Scientist: A phenylalanine sits at the very end of this target's chain, on one edge of the binding site. The protein is a NirD/YgiW/YdeI family stress tolerance protein from an unclassified Endozoicomonas, and the design is a helical minibinder of 67 residues.

The target: MKGLIFSGLCFLSLPAFSENDLPLPSPPASAEAHDYKKQSIEQVIDSGDDDELVRLSGQIIKKLRCSIYLFRDKTGEIQIQIKNDDIPKKGLLFRSPTIIKGEVTKDPNKPIVVEADKILYVF

The starting binder: MFDHVRKTLSGNPSWDELFDLLEYLHDMKESVENHPGELGLSEEERKESIRQIYRYARITKEKIRAQ

Folding the sequences together gives this model.
């Protein structure tokens, strides 16, 4: 017997090299290891704490004034502060799906503001 | 690897799931652009990965806008 039954079939089972199946990225090192809590705008307004770290999902609607923008999701609208240095070189994308990660500022008799740490929409 | 992306998009993803997918794609893009050697990607695999990330991001955004 010619011993040709040896292991060759194991290599033929490698069609798992699909071009669309790139190696999974390393577990996302959650940017900066901070835990931004997923919240709706309504939840931030109604029950959010001052200085809380939040992740908002929605879109930037318009600039209200220097560094202050109106952000909207399905539940409402909230002001976000985006420092000029944090604006991507390509600029902000208005009315495009956007994730804001930032810190809530609640002061009596002032509009609630989320101070953006990160803006994720750069596609 | 895009299996998670395809599986999510082929189902009936919620608003939250679609935004989670955008963040996942953003993180993949950061890894592919900033650490390609750590992923073991050839230059061609890196370019193809970026194209596919942008394609899936566009599809994901279209689904968000449809809601």
């Amino acid at each position: 017997m010619k011993g040709l039954i040896f292991s060759g079939l194991c290599f033929l089972s490698l069609p798992a090299f699909s071009e669309n199946d790139l190696p999974l990225p390393s577990p996302p090192a959650s940017a900066e290891a901070h835990d931004y809590k997923k919240q709706s705008i309504e939840q931030v307004i109604d029950s959010g704490d001052d200085d809380e770290l939040v992740r908002l999902s929605g879109q930037i609607i318009k600039k209200l004034r220097c560094s202050i923008y109106l952000f909207r999701d399905k539940t409402g609208e909230i002001q976000i502060q985006i420092k000029n240095d944090d604006i991507p070189k390509k600029g902000l994308l208005f009315r495009s799906p956007t994730i804001i990660k930032g810190e809530v500022t609640k002061d009596p008799n002032k509009p609630i503001v989320v101070e953006a740490d990160k803006i994720l929409y750069v596609f | 690897m895009f299996d998670h992306v395809r599986k999510t998009l082929s189902g009936n993803p919620s608003w939250d799931e679609l935004f989670d997918l955008l963040e996942y794609l953003h993180d993949m893009k950061e890894s592919v652009e900033n650490h390609p050697g750590e992923l073991g990607l050839s230059e061609e695999e890196r370019k193809e990965s970026i194209r596919q990330i942008y394609r899936y991001a566009r599809i994901t955004k279209e689904k968000i806008r449809a809601q």

How do they meet?

Colleague: Every structure and binding outcome here comes from a computer prediction, not a measurement. That phenylalanine, the target's Phe123, lies mainly against the binder's third helix, as does the target's Pro97. The binder's second helix crosses target strands carrying Ser57, Ile99 and Leu120, and forms salt bridges with the target's Lys38, Arg55 and Lys101. Each mutant is built on, and compared with, the best design so far, which we call the reference.

Scientist: Take Y54H first. The binder's Tyr54, in the third helix, rests against the target's Phe123. What does a smaller ring do?

Colleague: This mutant is expected to be a stronger binder, and it becomes the reference. His54 still meets Phe123, while the binder's Lys29 and Ile53 loosen from that ring. The contacts don't explain the gain.

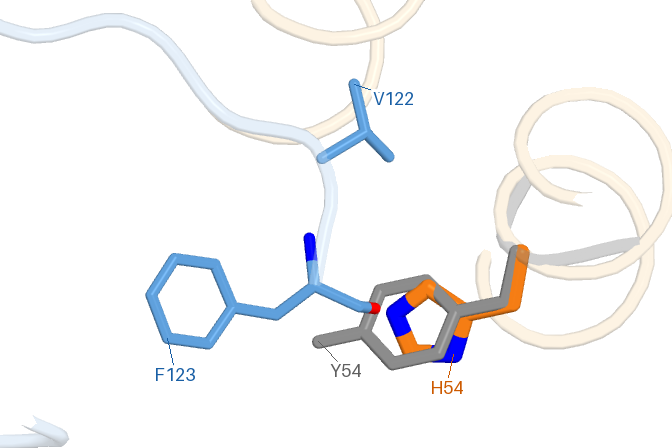
Y54H beside the target's Val122 and Phe123, with the old side chain in gray, the new one in orange and target residues in blue. Each close-up shows one of several predicted models, with close polar atoms joined by dashes; a bond that most other predictions lack is treated as absent in the text.

Scientist: What about H26N+K29R+L41A? In the binder's second helix, His26 touches the target's Leu120 and Lys29 grazes its Phe123. The binder's Leu41, in a loop, has no lasting contact.

Colleague: A weaker binder is expected, so the reference stays. Asn26 touches Leu120 and Phe123, and Arg29 also leans on Phe123. But the binder shifts, its Ala57 leaves the target's Val122, and its Lys61 loses a hydrogen bond to that valine's backbone. Those losses may outweigh the gains, though no single substitution can be blamed.

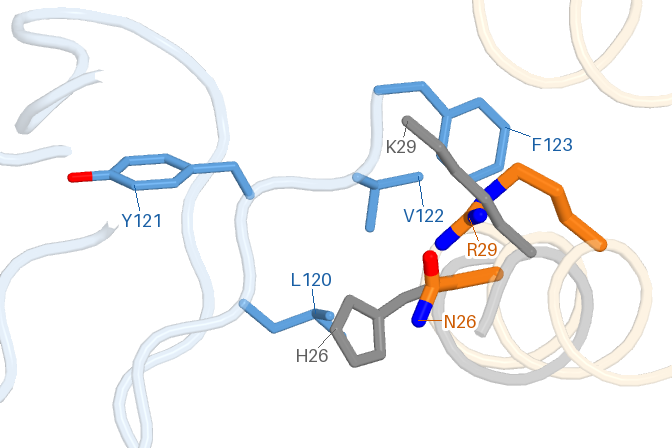
H26N and K29R with the target's Leu120, Tyr121, Val122 and Phe123.

Scientist: The binder's Ala57 sits against the target's Val122. How does A57W fare, with so much more surface to offer?

Colleague: It is expected to bind more weakly and is dropped. Trp57 spreads over the target's Tyr121, Val122 and Phe123, but the binder moves and its Lys61 again loses the backbone hydrogen bond. The large ring probably displaces the third helix from a close fit.

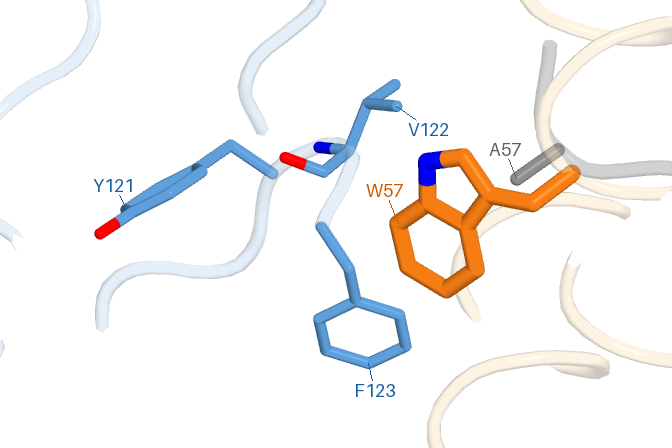
A57W next to the target's Tyr121, Val122 and Phe123.

Scientist: E23D keeps the charge and removes one methylene. The binder's Glu23, in the second helix, pairs with the target's Arg55 and Lys101 and lies against its Ile99 and Leu120. Does length matter?

Colleague: The mutant is expected to be a far weaker binder, so Glu23 stays. Asp23 keeps both salt bridges but no longer touches Ile99 or Leu120. That suggests glutamate does two jobs, pairing charges with its tip while its carbon chain covers nonpolar surface.

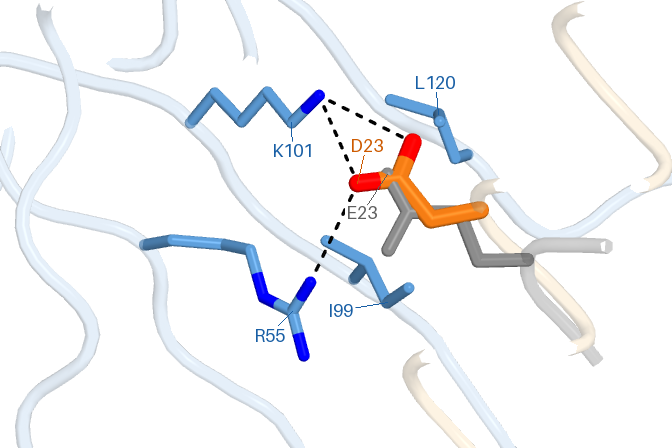
E23D among the target's Arg55, Ile99, Lys101 and Leu120.

Scientist: E45K reverses a charge in the binder's third helix, where Glu45 makes no regular contact with the target. What follows?

Colleague: Binding is expected to be about the same, and the reference is unchanged. The binder settles differently, but Lys45 finds no lasting partner either, which may be why the charge matters little.

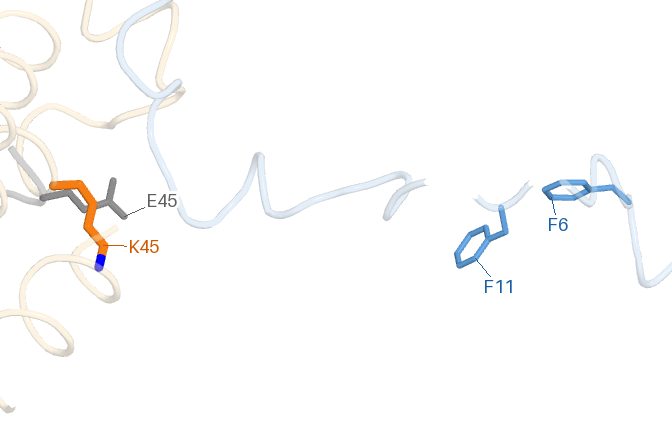
E45K, shown with the target's Phe6 and Phe11.

Scientist: And W15L? The binder's Trp15, early in the second helix, rests on the target's Ser57 and Lys74.

Colleague: Here we expect a stronger binder, and W15L joins Y54H in the reference. Leu15 touches only Lys74, the binder repositions, and its Asp16 gains a salt bridge to the target's Lys38. Removing the bulky ring may let the helix settle where that pair can form.

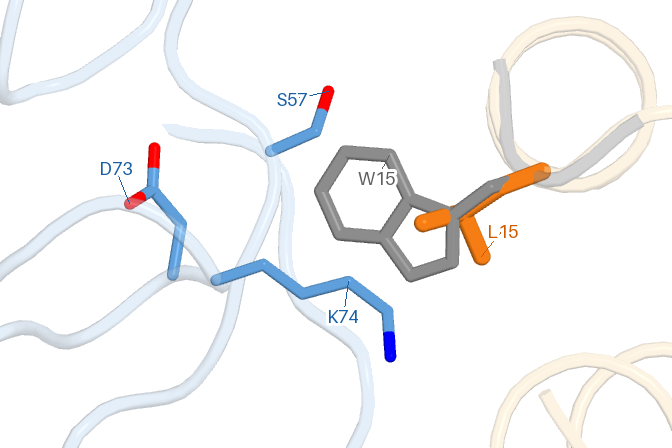
W15L near the target's Ser57, Asp73 and Lys74.

Scientist: Consider F19Y+D27S+A57R. The binder's Phe19 covers the target's Ser57, Gly58, Pro97 and Ile99. The binder's Asp27 has no settled partner, and its Ala57 meets the target's Val122.

Colleague: That combination is expected to be a much weaker binder and is set aside. It cannot be placed reliably on the target, so there are no new contacts to read. Burying a hydroxyl at binder position 19 or crowding an arginine into 57 could each be costly, but their effects can't be separated.

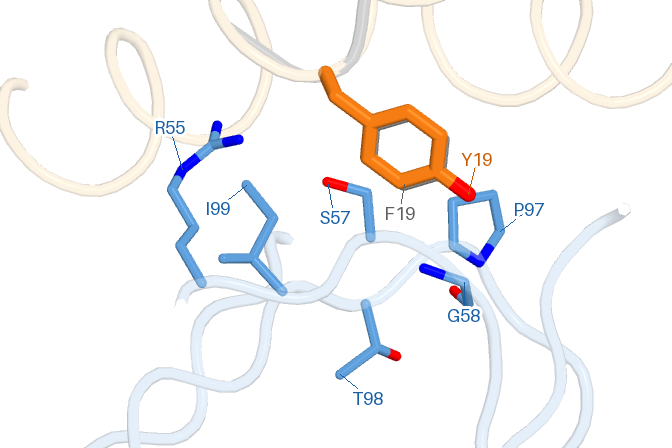
F19Y with the target's Ser57, Gly58, Pro97 and Ile99.

Scientist: What happens with L22R? The binder's Leu22, in the second helix, touches the target's Pro97.

Colleague: Predicted binding is far weaker, and the reference keeps its leucine. No dependable arrangement of the complex emerges. Proline's ring is nonpolar, so an arginine there would probably have to shed water without gaining a compensating partner.

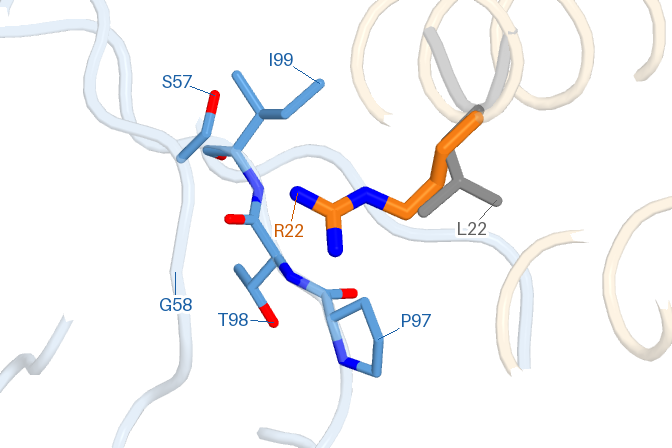
L22R with the target's Pro97, Thr98 and Ile99.

Scientist: Then F19M+K29E+R65L. The binder's Phe19 covers the patch around the target's Ser57 and Ile99. The binder's Lys29 is close to the target's Lys90, and the binder's Arg65 brushes the target loop from Arg95 to Pro97.

Colleague: This one is expected to be a stronger binder, and all three substitutions enter the reference. Met19 lies on Ser57 and Ile99, and Leu65 on Pro97. Glu29 forms a salt bridge with Lys90, as the binder's Glu33 now does too. The binder's Leu22 also reaches the target's Val122, though Leu15 leaves the target's Lys74. Turning repulsion into attraction is a plausible reason, but the credit belongs to the set.

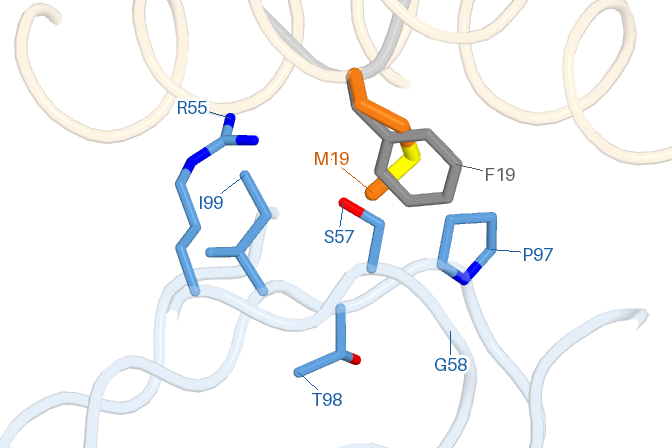
F19M with the target's Ser57, Gly58, Pro97 and Ile99.

Scientist: E29W puts a large aromatic where the binder's Glu29 pairs with the target's Lys90. How does it compare?

Colleague: It is expected to be a weaker binder, so Glu29 remains. Trp29 only skims Lys90, and the binder's Glu33 loses its bridge to that lysine as well. A glancing ring contact seems a poor exchange for the charge pairing.

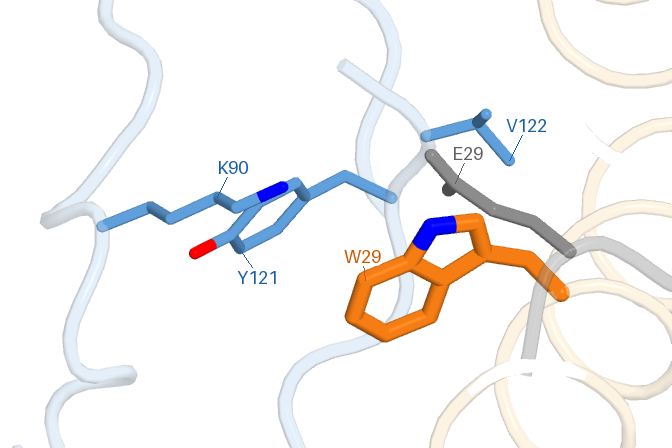
E29W beside the target's Lys90, Tyr121 and Val122.

Scientist: What of L25V+E29P+A57S? The binder's Leu25 just reaches the target's Val122, Ala57 sits against the same valine, and Glu29 has its bridge to the target's Lys90.

Colleague: The expectation is a far weaker binder, with no trustworthy placement, and nothing is kept. Proline removes the charge and lacks the backbone NH that a helix uses for hydrogen bonding. Valine and serine also favor helices less than the residues they replace, so any of the three could contribute.

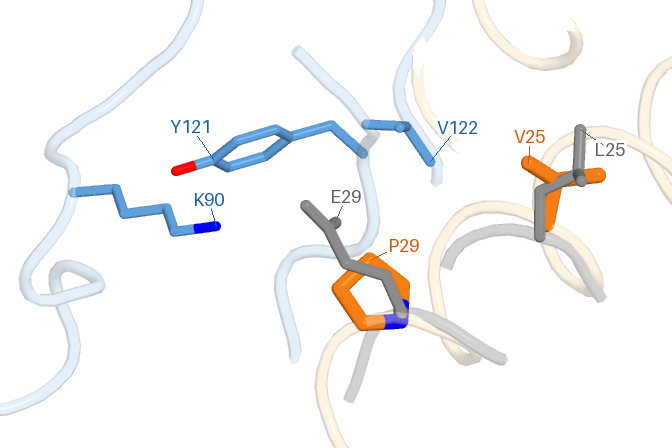
E29P and L25V with the target's Lys90, Tyr121 and Val122.

Scientist: The binder's Asp16 both leans on the target's Lys38 and forms a salt bridge with it. What does D16M do?

Colleague: It is expected to weaken binding greatly, so Asp16 stays. The binder's position on the target becomes uncertain. Methionine could lie along a lysine but cannot balance its charge, which suggests the salt bridge helps anchor this end of the second helix.

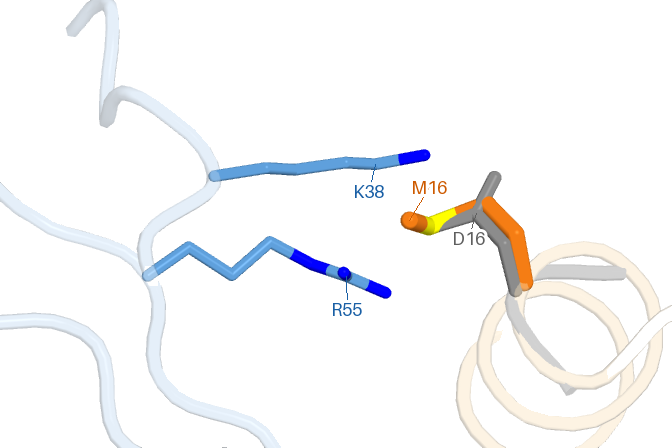
D16M with the target's Lys38 and Arg55.

Scientist: At the other end of that helix, the binder's Glu33 pairs with the target's Lys90. How about E33K?

Colleague: A much weaker binder is expected, and the reference stands. Lys33 has no stable partner, the binder shifts, and its Glu29 also parts from Lys90, probably because the new positive charge repels that lysine. The binder's Leu25, Ile53 and His54 gather on the target's Phe123 without making up the loss.

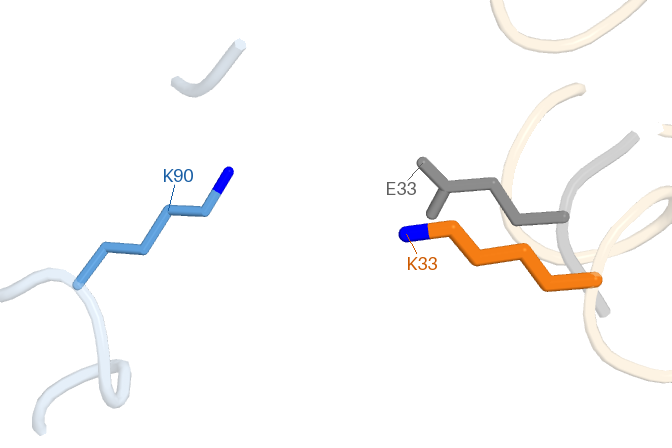
E33K and the target's Lys90.

Scientist: Now H26N+E29K+L39D. The binder's His26 lies on the target's Leu120 and Tyr121, Glu29 pairs with the target's Lys90, and Leu39, in a binder loop, touches the target's Pro25.

Colleague: This mutant is expected to bind far more weakly and isn't carried forward. In the shifted complex, Asn26 hardly reaches Leu120, Lys29 turns to the target's Phe123, and Asp39 leaves Pro25. The binder's Glu33 also loses Lys90. Lost packing and lost charge pairing may both count.

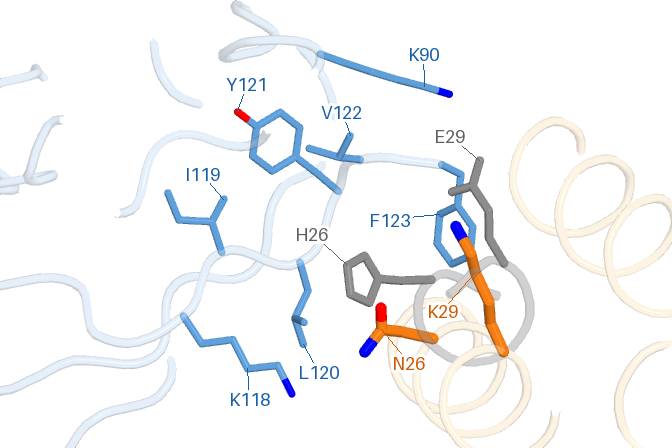
H26N and E29K with the target's Lys90 and the stretch from Lys118 to Phe123.

Scientist: And D16P+L41V+I64T? The binder's Asp16 pairs with the target's Lys38, Leu41 has no regular contact, and Ile64, late in the binder's third helix, rests on the target's Pro97.

Colleague: It is expected to be a much weaker binder, leaving the reference as it is. Thr64 still touches Pro97, but Pro16 has no partner. The binder slides, its Leu22 comes off Pro97, and its Glu33 and Lys61 lose their bonds to the target's Lys90 and Val122. Losing Asp16 is a likely contributor, given D16M, though the other substitutions may add to it.

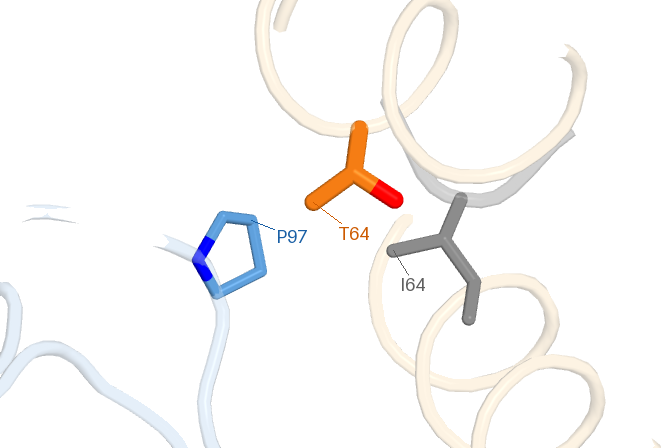
I64T beside the target's Pro97.

Scientist: What comes of E23K+D27F+E33K? The binder's Glu23 bridges to the target's Arg55 and Lys101, Asp27 has no steady partner, and Glu33 bridges to the target's Lys90.

Colleague: Far weaker binding is expected, with no convincing complex, so the mutant is discarded. Both new lysines would face positive target residues, making repulsion a likely cause, and E33K is already damaging alone. The part played by the binder's Phe27 is unknown.

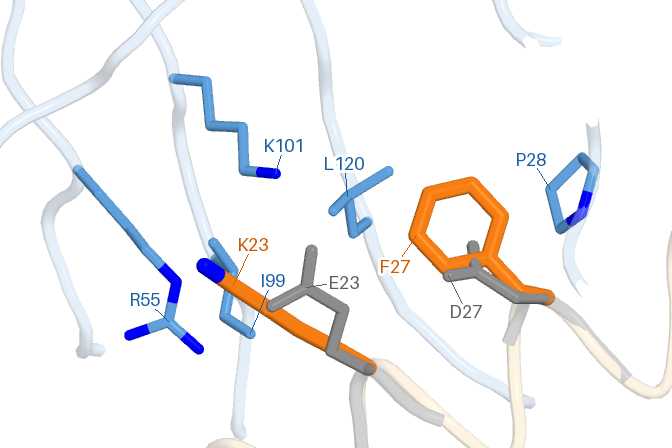
E23K and D27F with the target's Pro28, Arg55, Ile99, Lys101 and Leu120.

Scientist: How does L22M+H54W+I64V do? The binder's Leu22 touches the target's Pro97 and Val122, His54 lightly brushes the target's Val122 and Phe123, and Ile64 also meets Pro97.

Colleague: It is expected to be a far weaker binder and is not adopted. Its placement is too uncertain for contacts to explain why. Perhaps the fit around Pro97 depends on exact shape, or the tryptophan crowds the end of the target's chain.

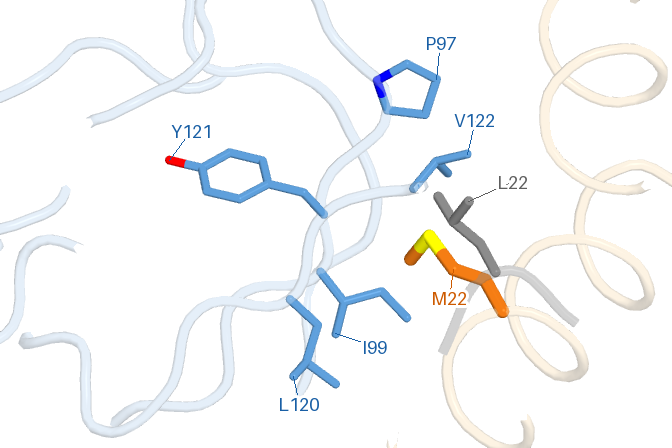
L22M with the target's Pro97, Ile99, Leu120, Tyr121 and Val122.

Scientist: Which design comes out best overall?

Colleague: The one carrying W15L+F19M+K29E+Y54H+R65L. It is expected to be a far stronger binder than the starting design, and its interface is predicted with confidence.

Its sequence: MFDHVRKTLSGNPSLDELMDLLEYLHDMEESVENHPGELGLSEEERKESIRQIHRYARITKEKILAQ

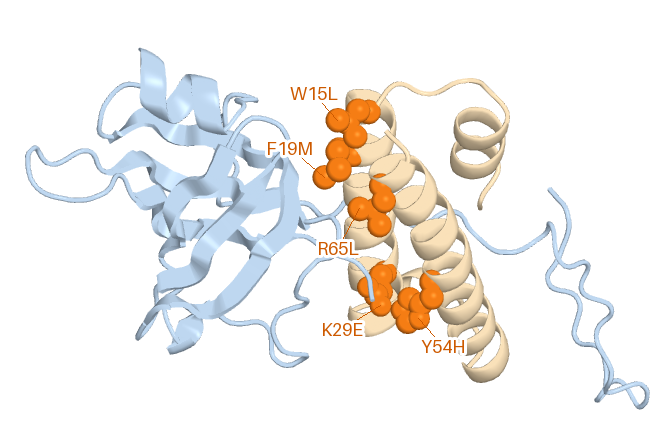
The whole final complex, with the target in pale blue, the binder in pale orange and side chains that differ from the start as orange spheres.

Scientist: So what does this target want from a binder?

Colleague: The predictions favor a row of acidic side chains along the binder's second helix: Asp16 for the target's Lys38, Asp20 for its Lys38 and Arg55, Glu23 for its Arg55 and Lys101, and Glu29 and Glu33 for its Lys90. Position 23 does best with glutamate's full length.

They also favor moderately sized nonpolar side chains, with the binder's Met19 on the target's Ser57 and Ile99, and the binder's Leu22, Ile64 and Leu65 around the target's Pro97, although Met19 and Leu65 are supported only as part of a set. By the target's Val122, they favor keeping the binder's small Ala57 and the hydrogen bond from its Lys61.

They argue against removing or reversing the paired acids, putting a charge at binder position 22, or having tryptophan at 15, 29 or 57, and probably against prolines in the second helix. Extra contact with the target's Phe123 is no guide to predicted strength, since it repeatedly fails to make up for interactions lost elsewhere.